Q: The target is a cold-shock domain family protein from Enterococcus.

Target sequence: MKTGTVKSFNHKRGYGFIIAEDGSEIFVHQTGICMPGFRKLLEGQAVEYETAEYEGRTKAVNVTVIE

Starting nanobody, numbered sequentially like the target: QVQLQESGGGLVQPGGSLRLSCAASGFTISDDVMYWVRQAPEKGLEWVSTILSKTGKGYYKDSVKGRFTVSRDNAKNTLYLQMNSLKPEDAAQYYCAKTDEDRDGYTRSGYDYDYRGQGTQVTVSS

This is the structural model for those sequences.
Amino acid sequence: MKTGTVKSFNHKRGYGFIIAEDGSEIFVHQTGICMPGFRKLLEGQAVEYETAEYEGRTKAVNVTVIE
Amino acid sequence: QVQLQESGGGLVQPGGSLRLSCAASGFTISDDVMYWVRQAPEKGLEWVSTILSKTGKGYYKDSVKGRFTVSRDNAKNTLYLQMNSLKPEDAAQYYCAKTDEDRDGYTRSGYDYDYRGQGTQVTVSS
Repeated sequence: MKTGTVKSFNHKRGYGFIIAEDGSEIFVHQTGICMPGFRKLLEGQAVEYETAEYEGRTKAVNVTVIE
Repeated sequence: QVQLQESGGGLVQPGGSLRLSCAASGFTISDDVMYWVRQAPEKGLEWVSTILSKTGKGYYKDSVKGRFTVSRDNAKNTLYLQMNSLKPEDAAQYYCAKTDEDRDGYTRSGYDYDYRGQGTQVTVSS
């Protein structure tokens, strides 16, 4: 599990970005969010996540808000 | 047109302080997440700090936590990096940066700093 901070989440388009520990932006699709009820993220939330590769791109999966 | 211009670099002794400025034009600085990044000779670009758009909260590379503070002055449309307790390893060309938020997120790599200025040099002499 890796930790990061939510940069942004676009509710209309169903995606966002997480700021990783190295400062990079990691793409997250709403389907990669593992929370009951709401599948959205808010700027500044601390998260745990895993990385997966899809078509040569790194994305965040199994994203869980820690705080 | 988005433009970023860094200033405030210089020569400082170890343990010293500098405040870098980033004057922004073509966008409102508080609407975007902004970054400070740096590049030392013969090294790649290194992330230093992030300031979040809505809250203005700063996030830092571990090696600069407690020594650097990112902030902004929305009235002047200017980003700052206060650097205290400077070390020789902090010597680098410093840039403020942002991602092009108009690009489709499904096609972005997540590693691009689409906009940067020309940078400002920080030199730490022993």

All structures and binding outcomes here are computer predictions, not measurements.

The first trial is Asp104→Tyr in CDR3, where the aspartate grazes the target's Arg13 and Tyr15. What happens?

A: Predicted binding is reduced, so the starting design remains the current lead. The variant has no reliable pose from which to read a cause.

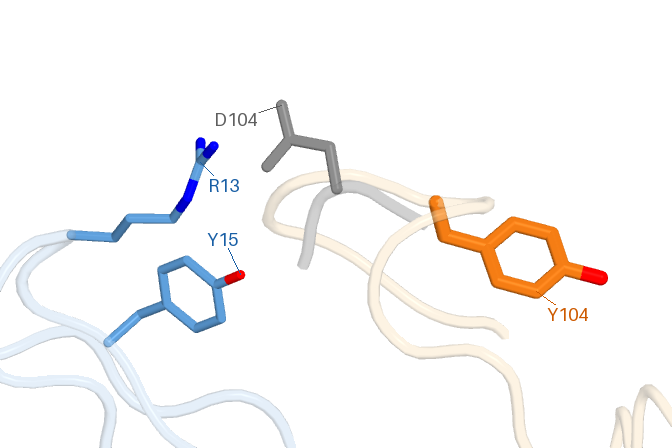
Asp104→Tyr laid onto the earlier pose near target Arg13 and Tyr15, with the old side chain gray, the new one orange and target residues blue. The close-ups each come from a single predicted structure, whose polar contacts are dashed; a bond that most other predictions lack is treated as absent in the text.

Q: Thr50 in CDR2 lightly touches target Ile19. What does Thr50→Ile do?

A: It gives a poorer predicted binder and is dropped. The complex cannot be modelled with confidence, which leaves the reason open.

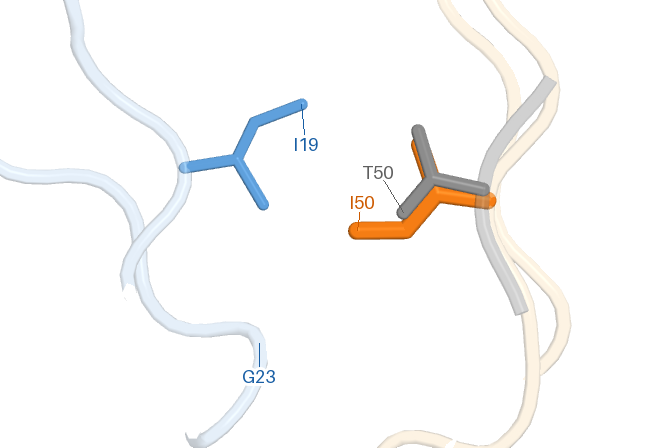
Thr50→Ile with target Ile19 and Gly23.

Q: What about Ser109→Gly, at a CDR3 position with no lasting target contact?

A: Predicted binding is greatly improved, and this becomes the current lead. Glycine only brushes the target's Phe17, Glu25 and Arg57, but its neighbours gain hydrogen bonds: the Thr107 backbone to target Arg57, and Tyr111 to target Asp22. Binder Tyr106 loses its bond to the target's Arg13 backbone. Glycine's flexibility probably lets the loop settle more favorably.

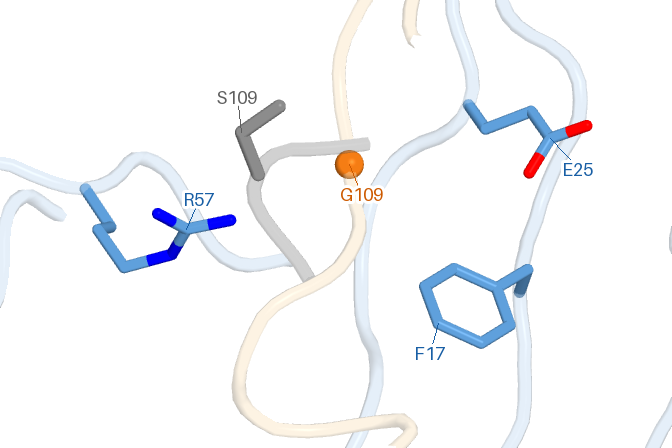
Ser109→Gly with target Phe17, Glu25 and Arg57.

Q: Lys57 in CDR2 also lacks a steady contact. How does Lys57→Gln fare?

A: It scores below the current lead, so lysine stays. Glutamine finds no partner either, and binder Tyr111 loses its hydrogen bond to the target's Asp22 backbone. Contacts at the edited site don't explain the result.

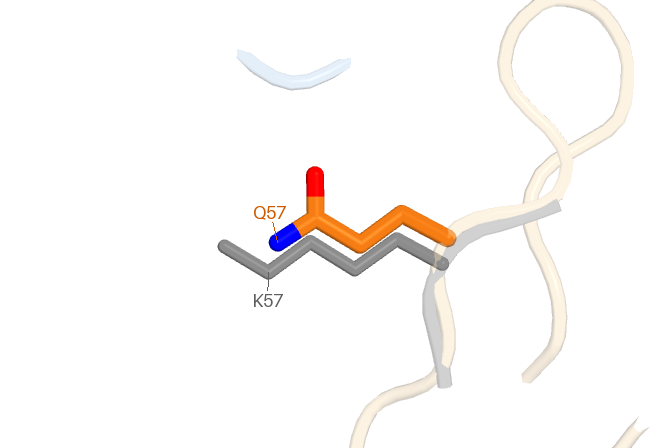
Lys57→Gln, with no target residue near enough to draw.

Q: With Gly109 in place, binder Asp104 just grazes target Tyr15. What does Asp104→Tyr do here?

A: Predicted binding is about unchanged, and the edit is not kept. The pose shifts, and the tyrosine lies against the target's Tyr15, Phe27 and His29. Binder Thr99 gains a hydrogen bond to target Lys7, but Glu101 of the binder loses its salt bridge there, and binder Gly105 and Tyr106 lose contacts with Tyr15. Gains and losses may cancel.

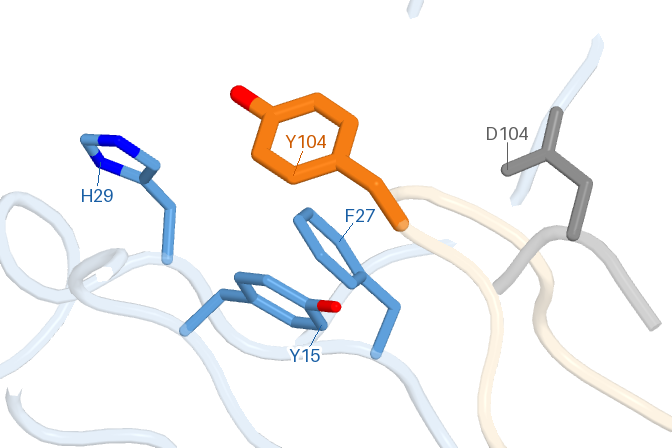
Asp104→Tyr with target Tyr15, Phe27 and His29, the old binder laid onto the new pose.

Q: Next is Val33→Ala + Asp104→Tyr + Thr107→Ser + Gly110→Pro. Val33 in CDR1 rests on target Lys7. In CDR3, Asp104 grazes target Tyr15, while the Thr107 and Gly110 backbones hydrogen-bond to target Arg57 and Glu25, respectively. What is the combined effect?

A: The predicted effect is positive, and all four edits enter the current lead. In a shifted pose, Ala33 still meets Lys7, and Tyr104 covers the target's Tyr15, Phe27 and His29. Ser107 fits against target Ile26 and hydrogen-bonds to the backbone of Phe27 and Thr58, while Pro110 rests on target Asp22. A ring plausibly suits that aromatic patch, as a small hydroxyl suits exposed backbone, but no single edit can take the credit.

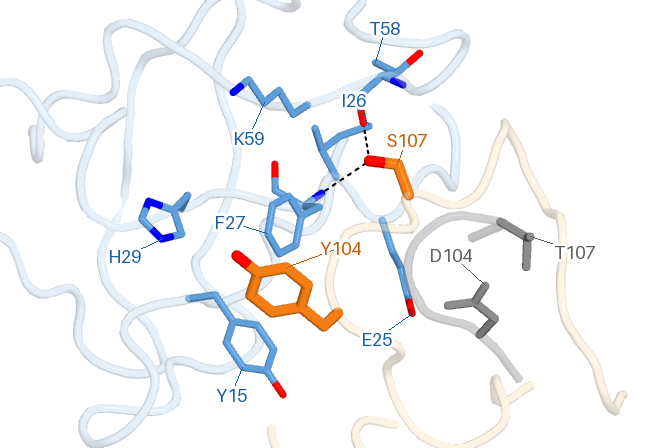
Thr107→Ser and Asp104→Tyr with target Tyr15, Ile26, Phe27, His29 and Thr58, the old binder laid onto the new pose.

Q: Tyr59 in CDR2 lies against target Thr5 and Gly44, hydrogen-bonding to the latter's backbone. What follows from Tyr59→Asp?

A: It is predicted to strengthen binding and is carried forward. Aspartate stays against Thr5 and hydrogen-bonds to it, while binder Lys57 takes over the bond to Gly44. A smaller side chain may let CDR2 sit better here.

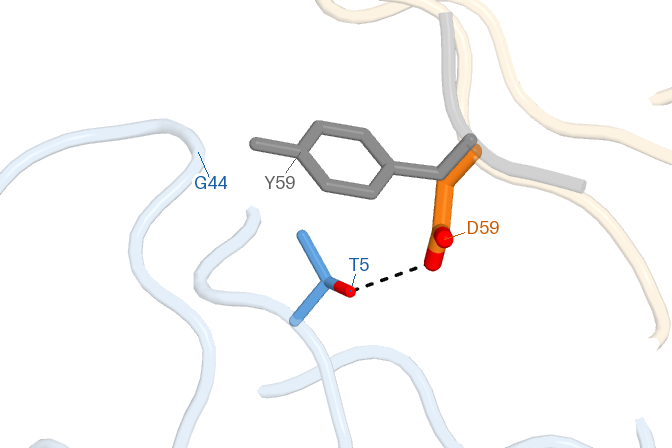
Tyr59→Asp with target Thr5 and Gly44.

Q: And Tyr106→Glu? This CDR3 tyrosine leans on target Arg57 and hydrogen-bonds to it.

A: Predicted binding is sharply reduced, so tyrosine stays. No dependable pose emerges. Although glutamate could in principle pair with arginine, it apparently cannot replace the ring's broad contact.

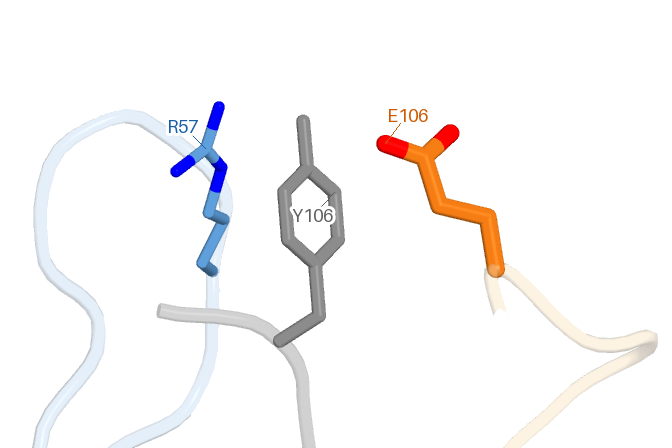
Tyr106→Glu laid onto the earlier pose beside target Arg57.

Q: Consider Lys54→His + Asp59→Asn + Tyr106→Glu + Arg108→Tyr. In CDR2, Lys54 and Asp59 hydrogen-bond to target Glu43 and Thr5, respectively. In CDR3, Tyr106 holds target Arg57, and Arg108 pairs backbone to backbone with target Glu25. How does the set do?

A: It scores far below the current lead and is discarded. His54 and Tyr108 preserve the backbone bonds, and histidine adds a hydrogen bond to Glu43, but Asn59 and Glu106 make only faint contact. Glu106 is a likely contributor, given its effect alone, though the other edits cannot be judged separately.

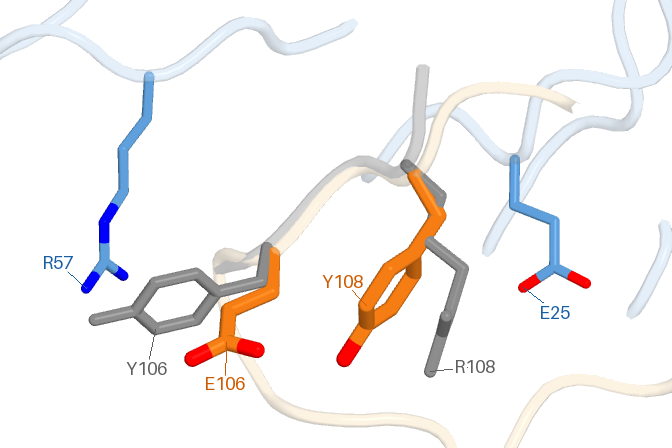
Arg108→Tyr and Tyr106→Glu with target Glu25 and Arg57.

Q: Tyr111 in CDR3 sits against target Asp22 and Gly23, sharing a backbone hydrogen bond with Gly23. What about Tyr111→Asn?

A: It scores about level with the current lead, which stands. Asparagine makes no steady contact, and binder Thr99 loses its hydrogen bonds to target Lys7 and Glu25. Possibly in compensation, framework Trp47 meets Asp22 and Gly23, and binder Arg108 forms a salt bridge with Glu25.

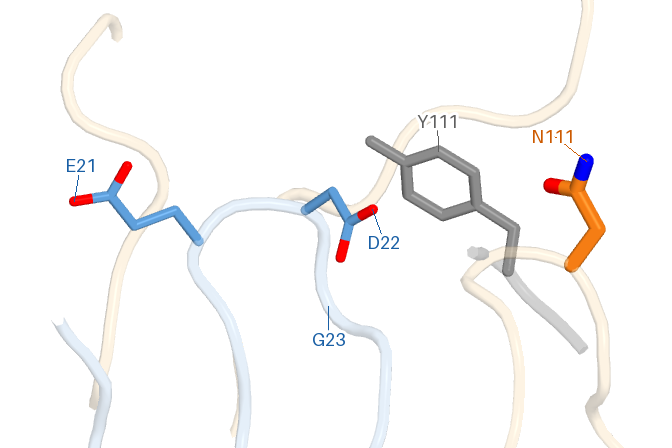
Tyr111→Asn with target Glu21, Asp22 and Gly23.

Q: What does Thr99→Arg do to that CDR3 position, where threonine hydrogen-bonds to target Lys7 and Glu25?

A: The variant is a better predicted binder and becomes the current lead. Arginine forms a salt bridge with Glu25 and a hydrogen bond to the target's Gly23 backbone. Binder Asp32 now pairs with Lys7, and framework Trp47 gains contact with target Asp22 and Gly23, though some other contacts lapse. A long, positive side chain seems well matched to this acidic stretch.

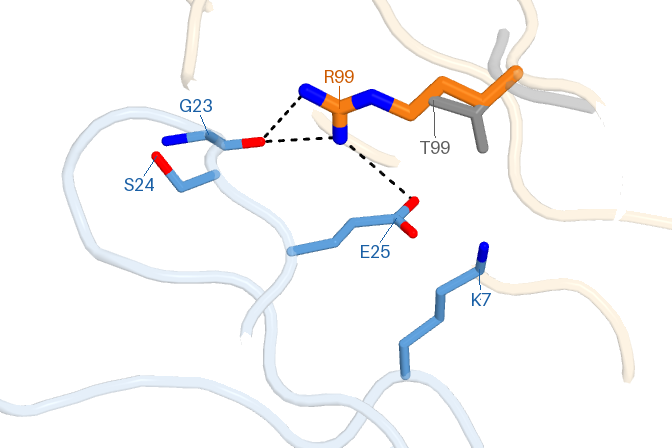
Thr99→Arg with target Lys7, Gly23, Ser24 and Glu25.

Q: Now take Ala33→Val + Tyr35→Arg + Leu52→Ile + Arg99→Thr. In CDR1, Ala33 touches target Lys7, and Tyr35 meets target Ile19 and Glu25. Leu52 in CDR2 rests on target Glu43, and binder Arg99 pairs with Glu25. What results?

A: The predicted effect is strongly negative, and none is kept. Arg35 takes up a salt bridge with Glu25, Val33 stays on Lys7, Ile52 lies against Ile19, and Thr99 hardly reaches Lys7. The binder also loses Asp32's salt bridge and Lys54's backbone bond to Glu43. Reverting Arg99 probably contributes, but the blame cannot be divided.

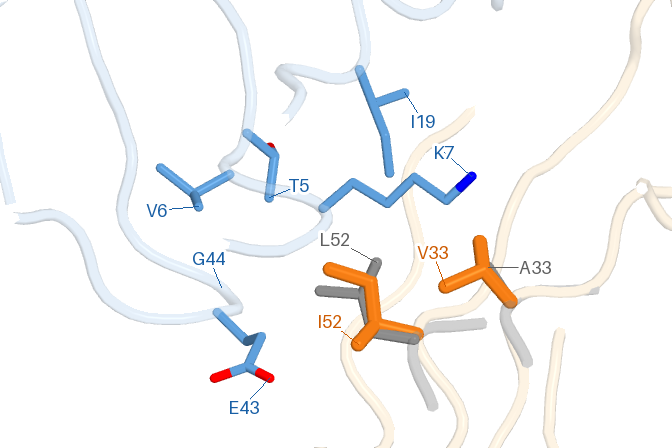
Leu52→Ile and Ala33→Val with target Lys7, Ile19 and Glu43.

Q: Asp102 in CDR3 forms a salt bridge with target Lys7, touches Phe17 and sits near the like-charged Glu25. How does Asp102→Phe compare?

A: It is predicted to weaken binding, so aspartate remains. The ring contacts target Tyr15 and Phe17, but the salt bridge goes, as does binder Tyr35's hydrogen bond to Glu25. The charge pair appears to be worth more than the added packing.

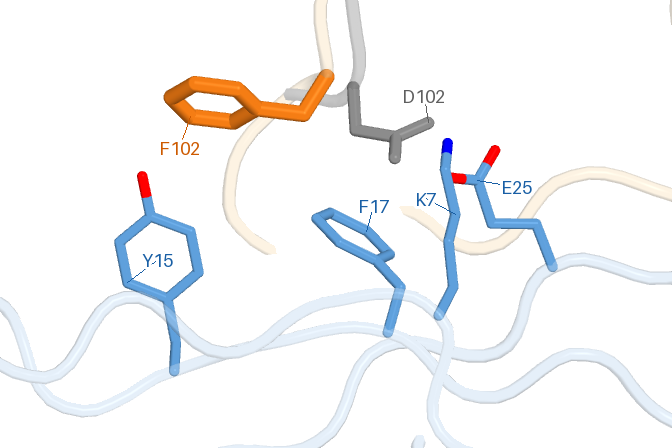
Asp102→Phe with target Lys7, Tyr15, Phe17 and Glu25.

Q: What of Asp59→Pro, where the CDR2 aspartate hydrogen-bonds to target Thr5?

A: Predicted binding is essentially unchanged, and Asp59 is retained. Proline nestles against target Thr5 and Ile19 without that bond, and binder Lys57 loses its bond to target Gly44. This suggests that aspartate's advantage over tyrosine owes more to size than to charge.

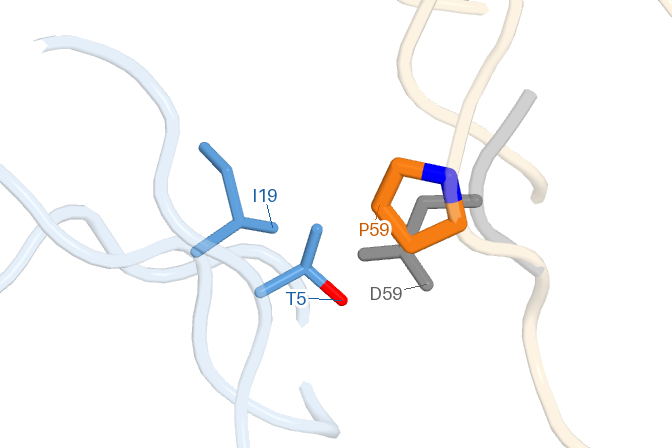
Asp59→Pro with target Thr5 and Ile19.

Q: Back at binder Asp102, paired with target Lys7 and touching Phe17, what does Asp102→Trp give?

A: A poorer predicted binder, which is set aside. Tryptophan lies against both residues but cannot form the salt bridge. As with phenylalanine, aromatic bulk seems an inadequate substitute for the negative charge.

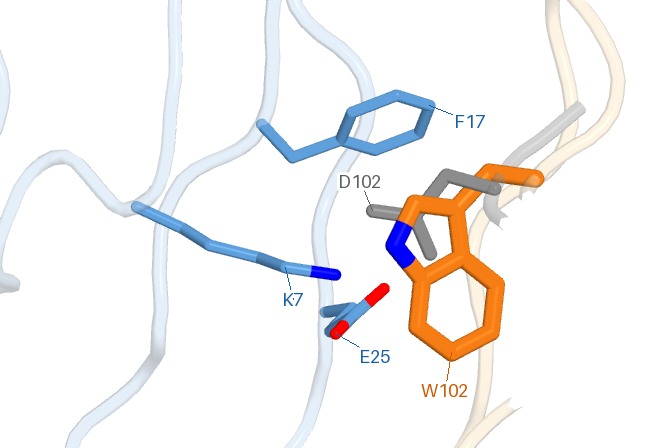
Asp102→Trp with target Lys7, Phe17 and Glu25.

Q: Gly105 in CDR3 skims the target's Phe27 and Arg57. What happens with Gly105→Ile?

A: The predicted effect is negative, so glycine stays. Isoleucine reaches target Tyr15, and binder Glu101 pairs with target Lys7, but the binder's Asp32 and Asp102 lose their salt bridges to that lysine. A branched side chain may force the loop into a less suitable shape.

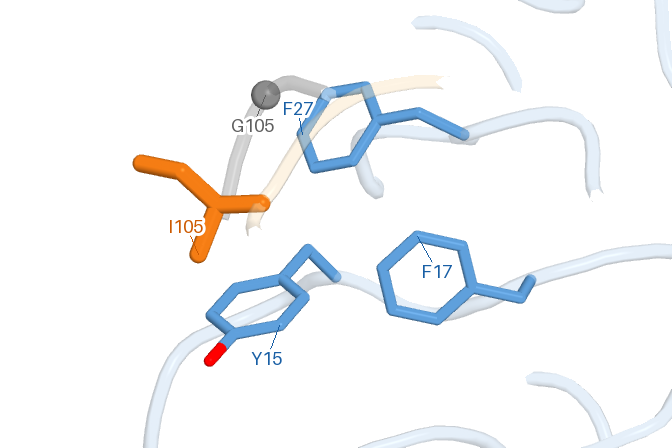
Gly105→Ile with target Tyr15, Phe17 and Phe27.

Q: And Leu52→Phe, where the CDR2 leucine rests on target Glu43?

A: The predicted effect is roughly neutral, leaving the current lead in place. Phenylalanine spreads across the target's Thr5, Lys7, Ile19, Glu43 and Gly44, while binder Tyr35 loses its hydrogen bond to target Glu25. That loss may offset the wider contact.

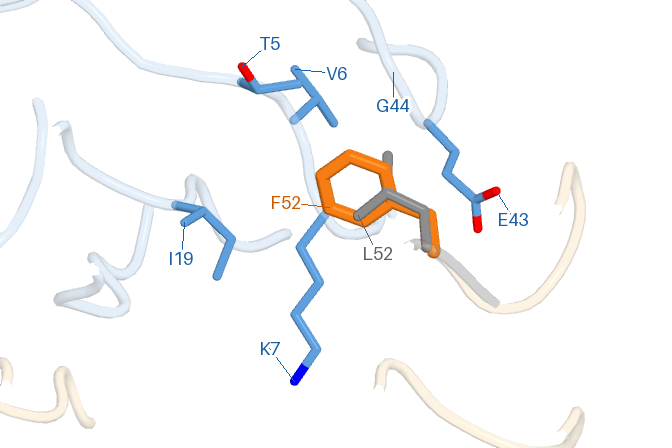
Leu52→Phe with target Thr5, Lys7, Ile19, Glu43 and Gly44.

Q: Ser107 in CDR3 touches target Ile26 and hydrogen-bonds to the backbone of Phe27 and Thr58. How does Ser107→Tyr fare?

A: It is a much poorer predicted binder and is not adopted. Tyrosine contacts target Ser24 and Ile26 but lacks serine's hydrogen bonds. Binder Tyr106 also loses its hydrogen bond to target Arg57, and binder Asp32 its salt bridge. The ring is probably too large to place a hydroxyl against that backbone.

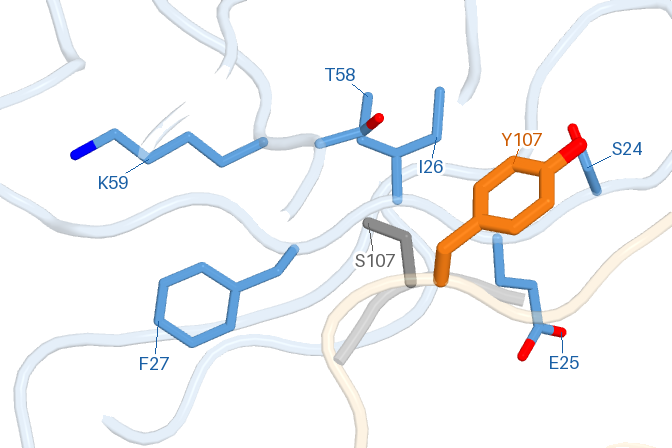
Ser107→Tyr with target Ser24, Ile26, Phe27 and Thr58.

Q: What does Leu52→Asp do at the CDR2 contact with target Glu43?

A: It is predicted to weaken binding greatly, so leucine stays. The pose is too uncertain to interpret, but swapping a nonpolar contact for a negative charge beside glutamate could well cause repulsion.

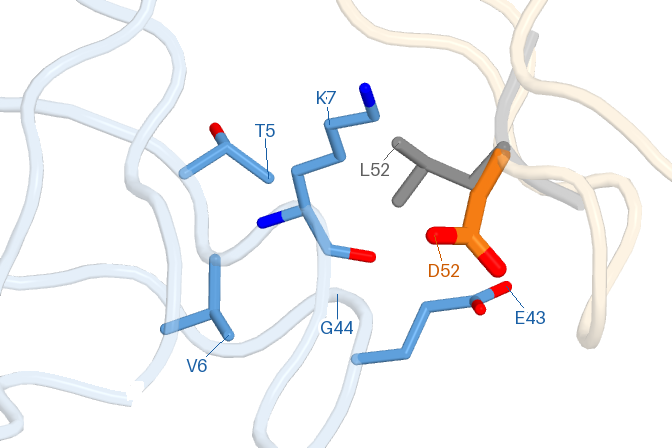
Leu52→Asp laid onto the earlier pose near target Thr5, Lys7, Glu43 and Gly44.

Q: Which design is best overall?

A: The one carrying Val33→Ala + Tyr59→Asp + Thr99→Arg + Asp104→Tyr + Thr107→Ser + Ser109→Gly + Gly110→Pro. It is a far better predicted binder than the start, with a confidently modelled interface.

Its sequence: QVQLQESGGGLVQPGGSLRLSCAASGFTISDDAMYWVRQAPEKGLEWVSTILSKTGKGDYKDSVKGRFTVSRDNAKNTLYLQMNSLKPEDAAQYYCAKRDEDRYGYSRGPYDYDYRGQGTQVTVSS

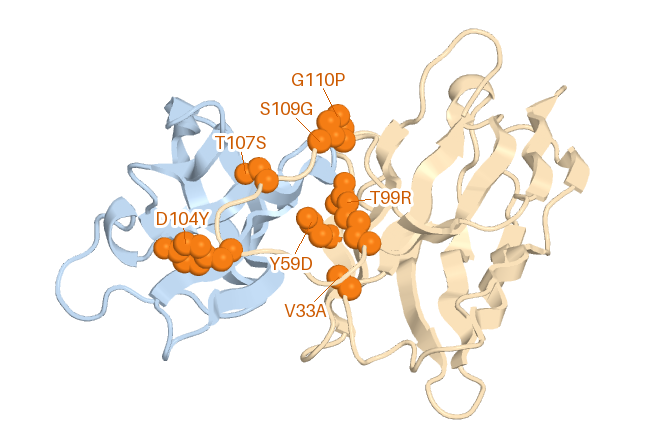
The whole final complex, with the target pale blue, the binder pale orange and side chains that differ from the start as orange spheres.

Q: What does this target want from a binder?

A: The predictions favor matched charges around the target's Lys7 and Glu25: binder Asp32 and Asp102 for the lysine, and Arg99, supported by Tyr35, for the glutamate. In CDR3 they favor tyrosine at 106 against target Arg57, a small hydroxyl at 107 for the target's backbone, and flexible glycines at 105 and 109. The backbone at 108 pairs with that of target Glu25. Binder Tyr104 covers the target's Tyr15, Phe27 and His29, though it appears in an improvement only alongside other edits.

In CDR2, the predictions favor leucine or phenylalanine at 52, lysine at 57 and a compact residue such as aspartate or proline at 59, with the backbone at 54 and 55 holding target Glu43. Framework Trp47 covers the target's Ile19 and its Glu21 to Gly23 stretch.

They argue against acids at binder positions 52 and 106, large rings at 102 and 107, and branched bulk at 105. In these predictions, extra packing seldom pays when it costs a salt bridge or a well-placed hydrogen bond.